# An antibody meets an arginine on hydroxymyristoyl-ACP dehydratase

An arginine projects from a helix of hydroxymyristoyl-ACP dehydratase from a Flavobacteriales bacterium, offering a binder both a positive charge and a long side chain to lean against. Our binder is an antibody Fv. Every structure and binding outcome here comes from computation rather than measurement.

Target: MDAACRSLFHVETFAPLTEGRGWQARAVMNEQHPILQGHFPDRPVMPGVAMVQLAGALLSRGLGRPVHLRSSRVIKFLSPLEPATGTVLDLTLRVTGEEGDSVTCDVSGSCGDRAVFSIKGGFGPLPA

Starting Fv: VH: QVQLKQSGPGLVQPSQSLSITCTVSGFSLTDHYVHWVRQSPGKGLEWLGVIWELGDSTYNTPFTSRLSINKDNSKSQVFFKMNSLQSNDTAIYYCARGGDSDKRAFAYWGQGTLVTVSA VL: DILLTQSPVILSVSPGERVSFSCRASQSVSKNLHWYQQRTNGSPRLLIKYASKLESGIPSRFSGSGSGTDFTLSINSVESEDIADYYCQQSGQDIYTFGAGTKLELK

Predicted starting complex, target first:
Amino acid sequence: MDAACRSLFHVETFAPLTEGRGWQARAVMNEQHPILQGHFPDRPVMPGVAMVQLAGALLSRGLGRPVHLRSSRVIKFLSPLEPATGTVLDLTLRVTGEEGDSVTCDVSGSCGDRAVFSIKGGFGPLPA
Amino acid sequence: QVQLKQSGPGLVQPSQSLSITCTVSGFSLTDHYVHWVRQSPGKGLEWLGVIWELGDSTYNTPFTSRLSINKDNSKSQVFFKMNSLQSNDTAIYYCARGGDSDKRAFAYWGQGTLVTVSA
Amino acid sequence: DILLTQSPVILSVSPGERVSFSCRASQSVSKNLHWYQQRTNGSPRLLIKYASKLESGIPSRFSGSGSGTDFTLSINSVESEDIADYYCQQSGQDIYTFGAGTKLELK
Repeated sequence: MDAACRSLFHVETFAPLTEGRGWQARAVMNEQHPILQGHFPDRPVMPGVAMVQLAGALLSRGLGRPVHLRSSRVIKFLSPLEPATGTVLDLTLRVTGEEGDSVTCDVSGSCGDRAVFSIKGGFGPLPA
Repeated sequence: QVQLKQSGPGLVQPSQSLSITCTVSGFSLTDHYVHWVRQSPGKGLEWLGVIWELGDSTYNTPFTSRLSINKDNSKSQVFFKMNSLQSNDTAIYYCARGGDSDKRAFAYWGQGTLVTVSA
Repeated sequence: DILLTQSPVILSVSPGERVSFSCRASQSVSKNLHWYQQRTNGSPRLLIKYASKLESGIPSRFSGSGSGTDFTLSINSVESEDIADYYCQQSGQDIYTFGAGTKLELK
């Protein structure tokens, strides 16, 4: 599990979806994180890779085994996640398929009404 | 060497609180979950809850109102606190960790902490 | 919560015999079922994970099978050190549960 998402977010809630296989979560930005503190203020320091890693960590929790994004059909970063515009990221992780140790998952993340990112992709173990 | 070492026990009076510290070594609390399980003569093995690597916790339904699990990553310590103990809370309490790849199967266990709640 | 029913409550066998332990779940857990051994005064010891995967360091006389709701732990030739209680545990939902156990004893 990559260290960036571990210290950038605190998970407030994590629960199964009411319908279908998957999970929903609420994660809160750690505003005091050095990555968010030490760079130009004109560019969001919450990198897209950190949100992808958070999705991987949450999916790993739901599945009970470590998985990482291995392939993607679509990744969209729809708006920045920055302290000034909101610190709460709500995620939905919906499993849409499974093959071997890998799953196909649709992930969406939003801050209030505002869409932040989405992934349609394959998650699986790292290669040996 | 993965190890989980639990702080000592108590004789606890009814309605008081229980606190147990699980000190871990050989792994980081940022990489693994720590579960709590108790074993009593009346109910056998009971899963109580887990603290996730990201610092949030999930509790078994009967314990949500009185159980709190927290951690300090830098001290490698997990803190178990349960309030309002009654005699049927007498049990051996364990902290446990899953395997590296099979995180829901408890490969590592603490030595257990016997907790006796006086009548 | 998913109820795990273990049977029988007690198994009495002679050394060298094959034994089987049953665990039935009240609803499907797929392969998310694990087996533990607990000797007197000891912590539980993981034997089998995900129905059939032998945990590292566990003797090969132990094996597991099953999926869904019916699961079996087997010891193909019981040794005196196998005298213990045996428990199944499911992880198919967010709330984990254990069976009540089966005691293995020698005749």

H: and L: mark the antibody's heavy and light chains, and residues without a prefix belong to the target. Numbering is sequential along each chain, not an antibody scheme.

That arginine is R61. In the starting model, H:Y33 and H:W52 rest against it while H:E53 and H:D56 form salt bridges with it. CDR-H1 reaches R6, and CDR-H3 follows the loop from G64 to P66. Each design is built on, and compared with, the best so far: the baseline.

## R61 and the neighboring loop

What is the predicted effect of Y to F at position H:33 plus E to D at position H:53? Strongly negative. Both original residues contact R61, and the variant cannot be placed reliably. Losing a hydroxyl and shortening an acid may be enough to spoil the fit.

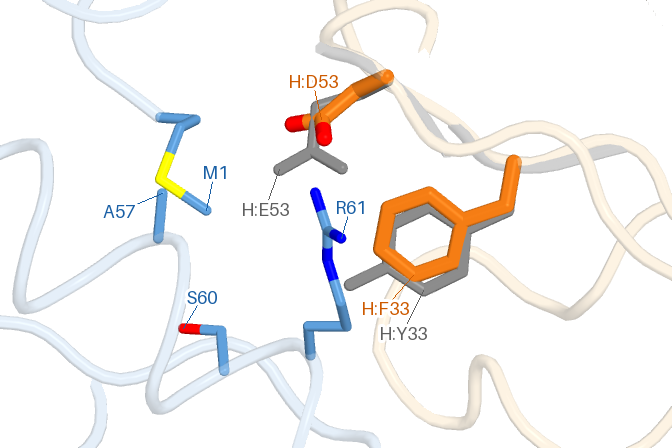
H:Y33F and H:E53D overlaid on the baseline pose near S60 and R61, with old side chains gray, new ones orange and target residues blue. These views use one predicted model apiece and draw its polar contacts as dashes; some don't hold up in repeat predictions, and the text doesn't count them.

How would D to F at position H:100 and R to S at position H:104 change engagement? They weaken it greatly in the prediction, leaving no trustworthy pose. H:D100 only grazes P66, but H:R104 hydrogen-bonds to the G62 backbone and lies against G64. Serine probably cannot reach that far.

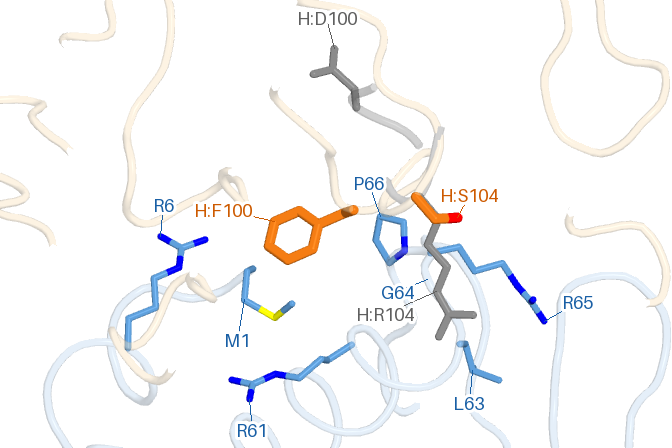
H:R104S and H:D100F on the baseline pose, near R61, G64 and P66.

What do W to Y at position H:52 and D to L at position H:56 do to the interaction? They loosen it sharply, as computed. The new geometry is uncertain, but the ring beside R61 shrinks, and leucine cannot reproduce the aspartate's salt bridge.

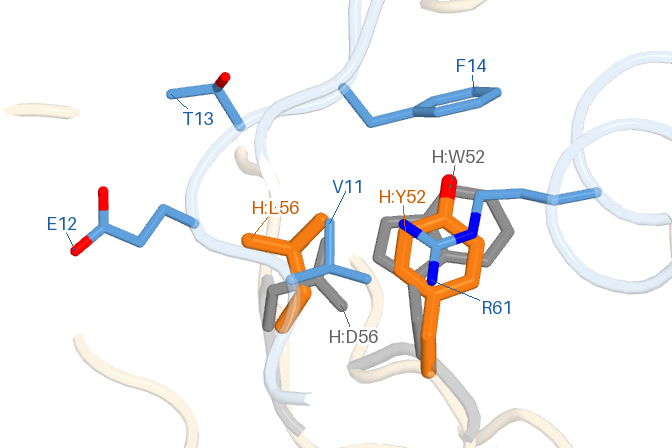
H:D56L and H:W52Y on the baseline pose, near V11 and R61.

## R6 and the adjacent strand

With D to Y at position H:31 and D to E at position H:102, does the antibody hold on more tightly? Seemingly not; its predicted grip is far looser. No dependable structure emerges. Losing the salt bridge from H:D31 to R6 may matter, though the mutation near G64 could contribute too.

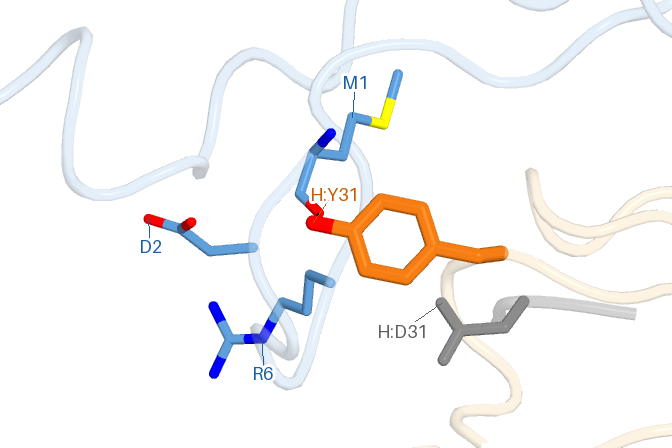
H:D31Y with M1, D2 and R6.

Is the design with W to P at position H:52 and G to Y at position H:55 worse at binding? Yes, it is predicted to be far worse, and its placement is unresolved. Proline removes the ring against R61, and either mutation could distort CDR-H2, where H:G55 skims H10.

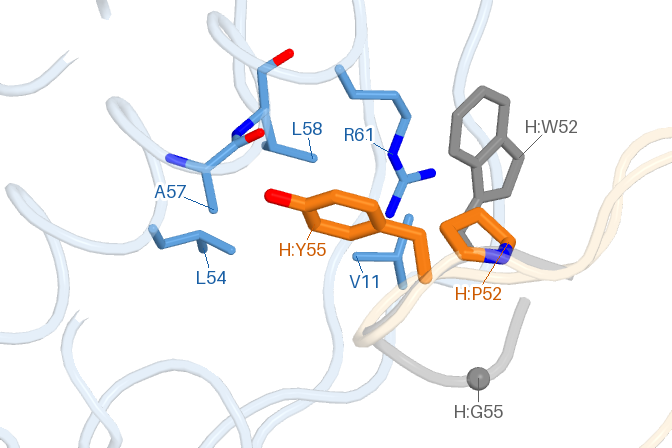
H:G55Y and H:W52P on the baseline pose, near V11, A57 and R61.

## The light chain at P16

What effect do Y to E at position H:33 and D to W at position L:94 have? A very negative one on computed binding, with no reliable pose. Glutamate might seem suited to R61, but it sacrifices aromatic packing. Meanwhile, tryptophan adds bulk where L:D94 meets P16.

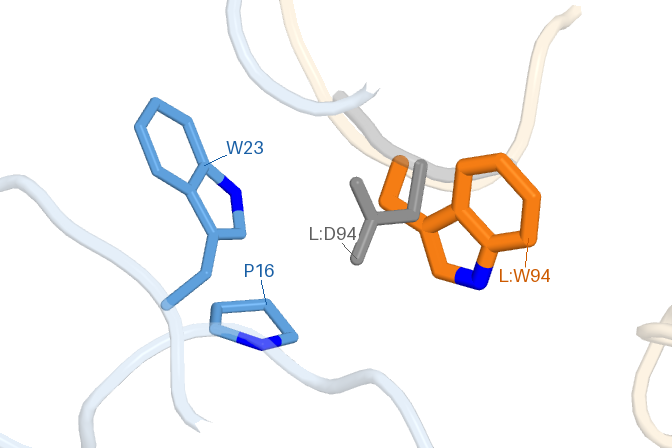
L:D94W on the baseline pose, near P16 and W23.

How does engagement change when D to W at position L:94 comes with S to G at position H:101? Predicted engagement falls steeply, and the pose is again uncertain. H:S101 only brushes the target loop. The shared tryptophan is a suspect, although it is never tested alone.

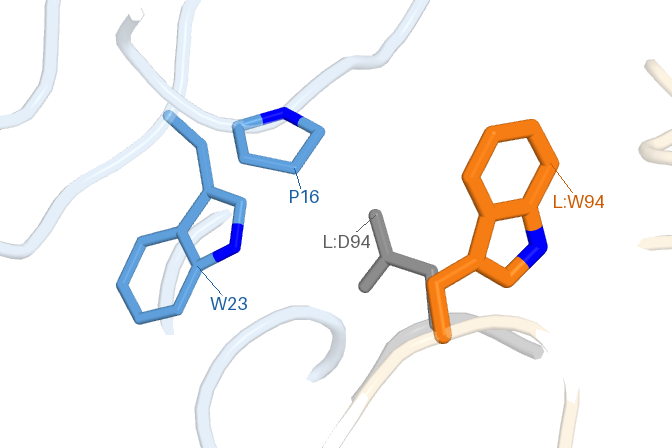
P16 and W23 beside L:D94W, overlaid on the baseline pose.

## CDR-H3 along G64 to P66

What do D to Y at position H:102 and K to Y at position H:103 do to the interaction? They tighten it substantially in the model. H:Y103 keeps the lysine's backbone hydrogen bond with G64 and extends its packing from P66 to S60, G64 and R65. H:Y102 makes only glancing contact, and L:D94 loses its packing against P16. A broad ring lying along the loop plausibly explains the gain, though the mutations are not separated. Both enter the baseline.

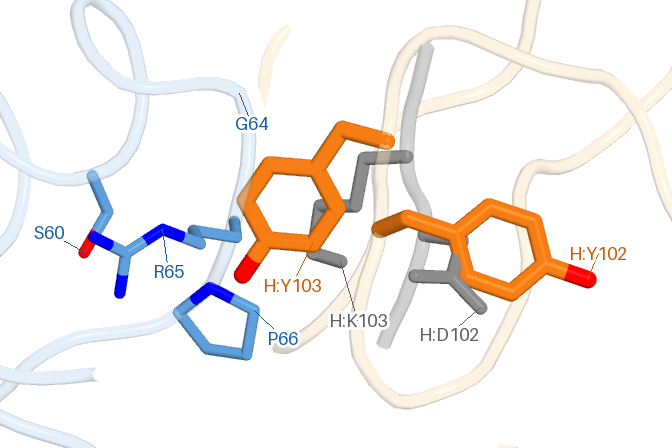
H:K103Y and H:D102Y with S60, G64, R65 and P66.

## The helix face

Do W to D at position H:52 and S to V at position H:101 give a tighter hold? Seemingly not; the modelled grip loosens drastically, with no clear placement. H:S101 is peripheral, while H:W52 lies against R61, where another charge may be a poor substitute for a ring.

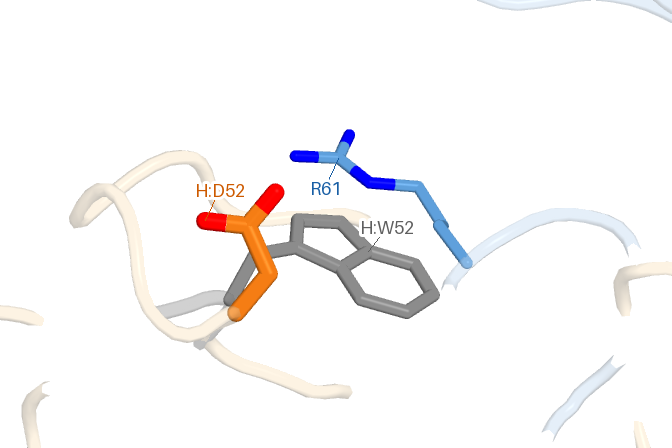
H:W52D on the baseline pose, beside R61.

Is binding worse with W to D at position H:52 and L to Q at position H:54? Yes, much worse by prediction. There is no dependable pose to inspect, but both mutations make packing residues more polar: the tryptophan against R61 and the leucine against R6 and V11.

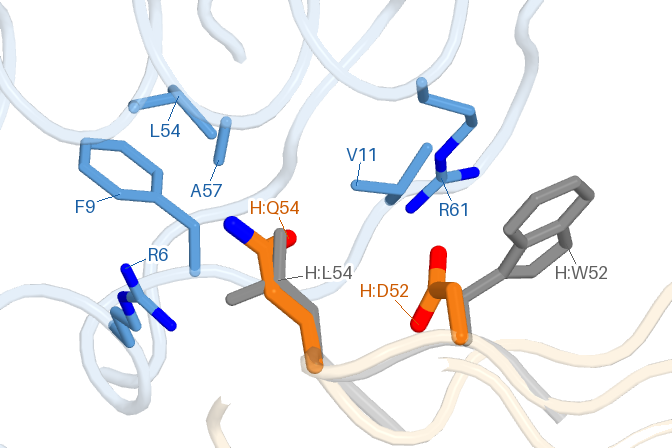
H:L54Q and H:W52D on the baseline pose, near R6, V11 and R61.

What is the effect of Y to D at position H:33 and A to P at position H:107? Strongly negative, as computed. H:Y33 leans on R61 and hydrogen-bonds to its backbone, whereas aspartate makes no lasting contact. Neither residue at H:107 holds the target, though proline might reshape CDR-H3.

Elsewhere, H:T30 loses its hydrogen bond to R6, and H:Y103 loses its G64 bond and S60 packing. New contacts from H:L54 to V11 and H:Y102 to S60 apparently do not compensate.

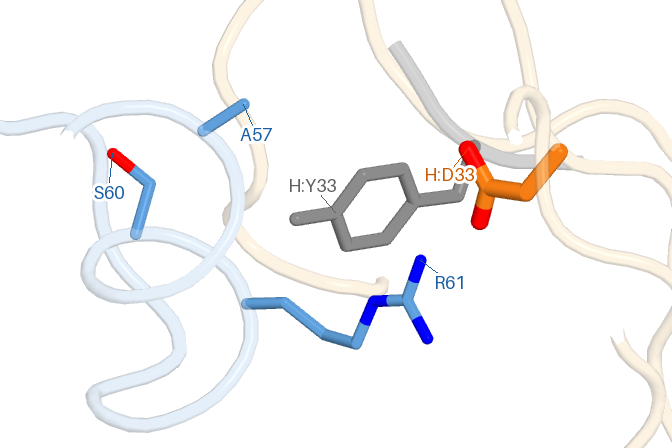
H:Y33D with A57, S60 and R61.

## The rim around P66

How would S to F at position H:101 and Y to L at position L:50 change engagement? They strengthen it in the prediction. Phenylalanine, like serine, merely brushes R65 and P66, and L:L50 gives up the tyrosine's faint touch on G64. Farther away, H:L54 gains a backbone hydrogen bond with V11. The local contacts do not explain the improvement. Both mutations join the baseline.

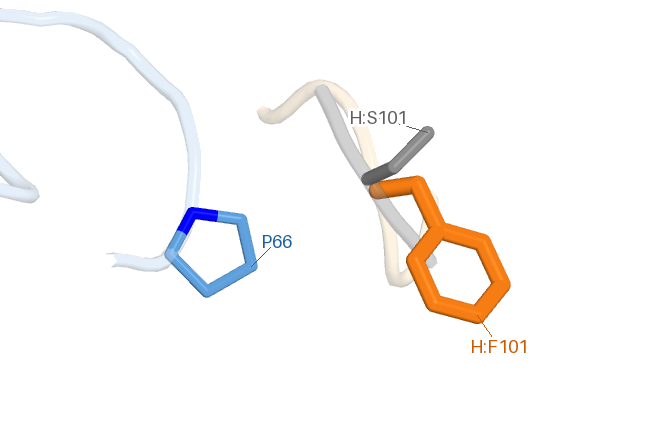
H:S101F with P66.

What do W to K at position H:52 and Y to L at position H:103 do to the interaction? They are predicted to loosen it severely, and the pose becomes unreliable. Lysine may repel R61, while leucine offers less surface to the target loop.

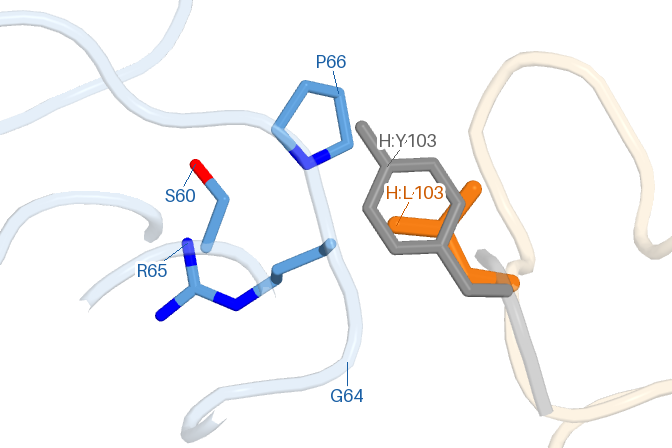
H:Y103L on the baseline pose, near S60, G64, R65 and P66.

## Between strand and helix

Does the design with L to F at position H:54 and Y to Q at position H:102 hold on more tightly? Seemingly yes, according to the model. Leucine meets R6 and V11; phenylalanine also reaches C5, F9 and the target's L54, A57 and L58. The backbone hydrogen bond to H10 stays, while the one with V11 goes. H:Q102 just skims G64, as tyrosine does. The larger ring probably fills this mostly hydrophobic pocket better, though it is not tested alone. The baseline takes both mutations.

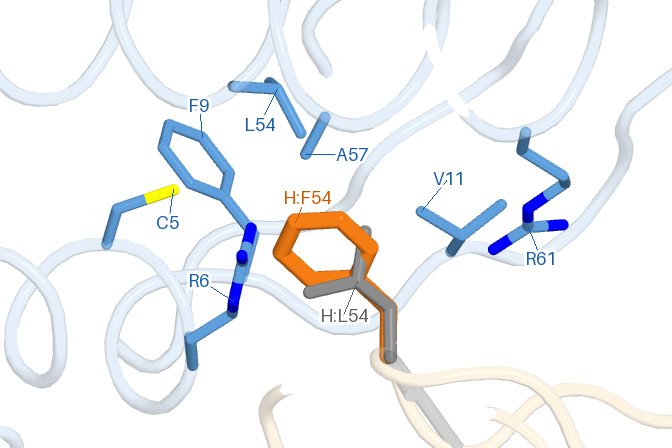
H:L54F with target residues C5, R6, F9, V11, L54 and A57.

## Polar contacts at R61 and G62

Is binding worse with E to M at position H:53 and R to S at position H:104? Yes, predicted binding is far worse, with no convincing pose. Methionine cannot form the salt bridge to R61, and serine is probably too short to replace the arginine's hydrogen bonds to the R61 and G62 backbone.

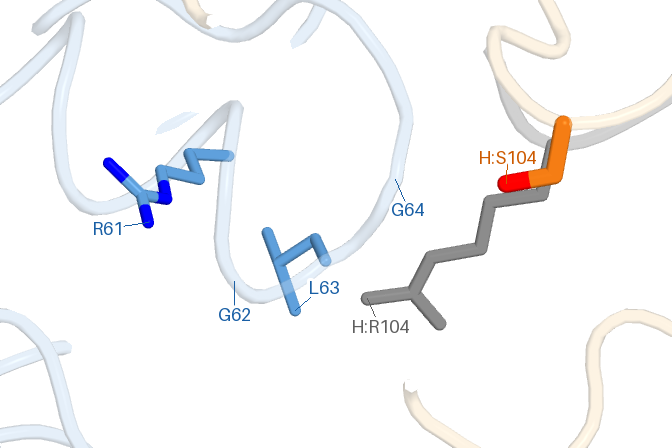
H:R104S with R61, G62, L63 and G64.

What is the effect of D to V at position H:56 and R to L at position H:104? Very negative for computed binding. The arrangement is uncertain, but these nonpolar side chains can supply neither the salt bridge to R61 nor the hydrogen bonds at the helix's end.

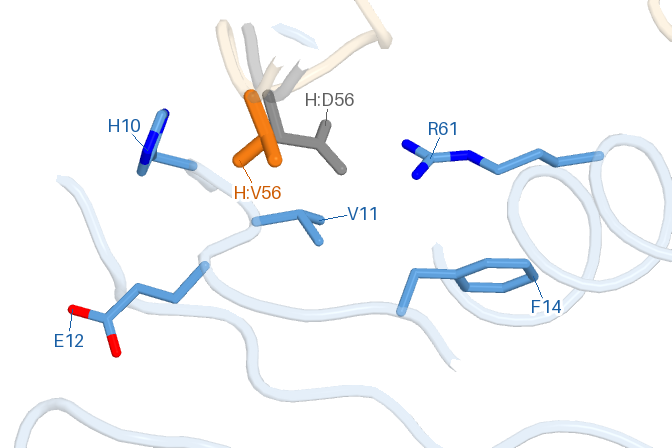
H:D56V on the baseline pose, near V11, F14 and R61.

## What this target wants

The best design overall carries H:L54F, H:S101F, H:D102Q, H:K103Y and L:Y50L. Its interface is confidently modelled, and its predicted binding is far better than that of the starting Fv.

Best design: VH: QVQLKQSGPGLVQPSQSLSITCTVSGFSLTDHYVHWVRQSPGKGLEWLGVIWEFGDSTYNTPFTSRLSINKDNSKSQVFFKMNSLQSNDTAIYYCARGGDFQYRAFAYWGQGTLVTVSA VL: DILLTQSPVILSVSPGERVSFSCRASQSVSKNLHWYQQRTNGSPRLLIKLASKLESGIPSRFSGSGSGTDFTLSINSVESEDIADYYCQQSGQDIYTFGAGTKLELK

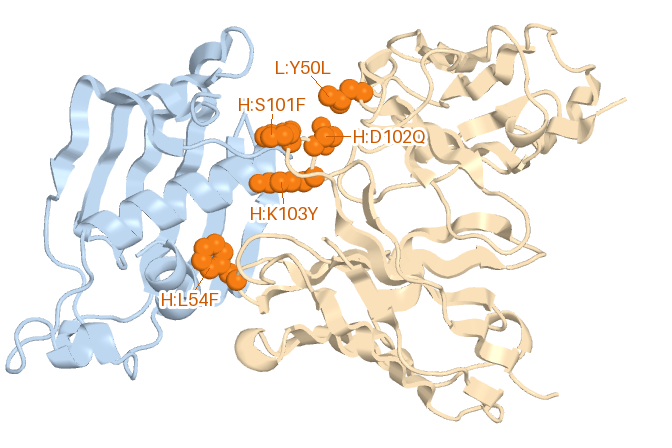
The whole final complex, with the target pale blue, the binder pale orange and mutated side chains as orange spheres.

The predictions favor enclosing R61 with aromatic rings at H:33 and H:52 and acids at H:53 and H:56, while an arginine at H:104 reaches the backbone at the helix's end. On either side, they favor more rings: phenylalanine at H:54 in the hydrophobic pocket and tyrosine at H:103 along the loop. The lightly engaged H:101, H:102 and L:50 leave some room for change.

They argue against tryptophan at L:94 and, above all, against disturbing the residues around R61, where even conservative replacements appear only in designs with much weaker predicted binding. Because the mutations come in pairs, each single-position preference remains an inference.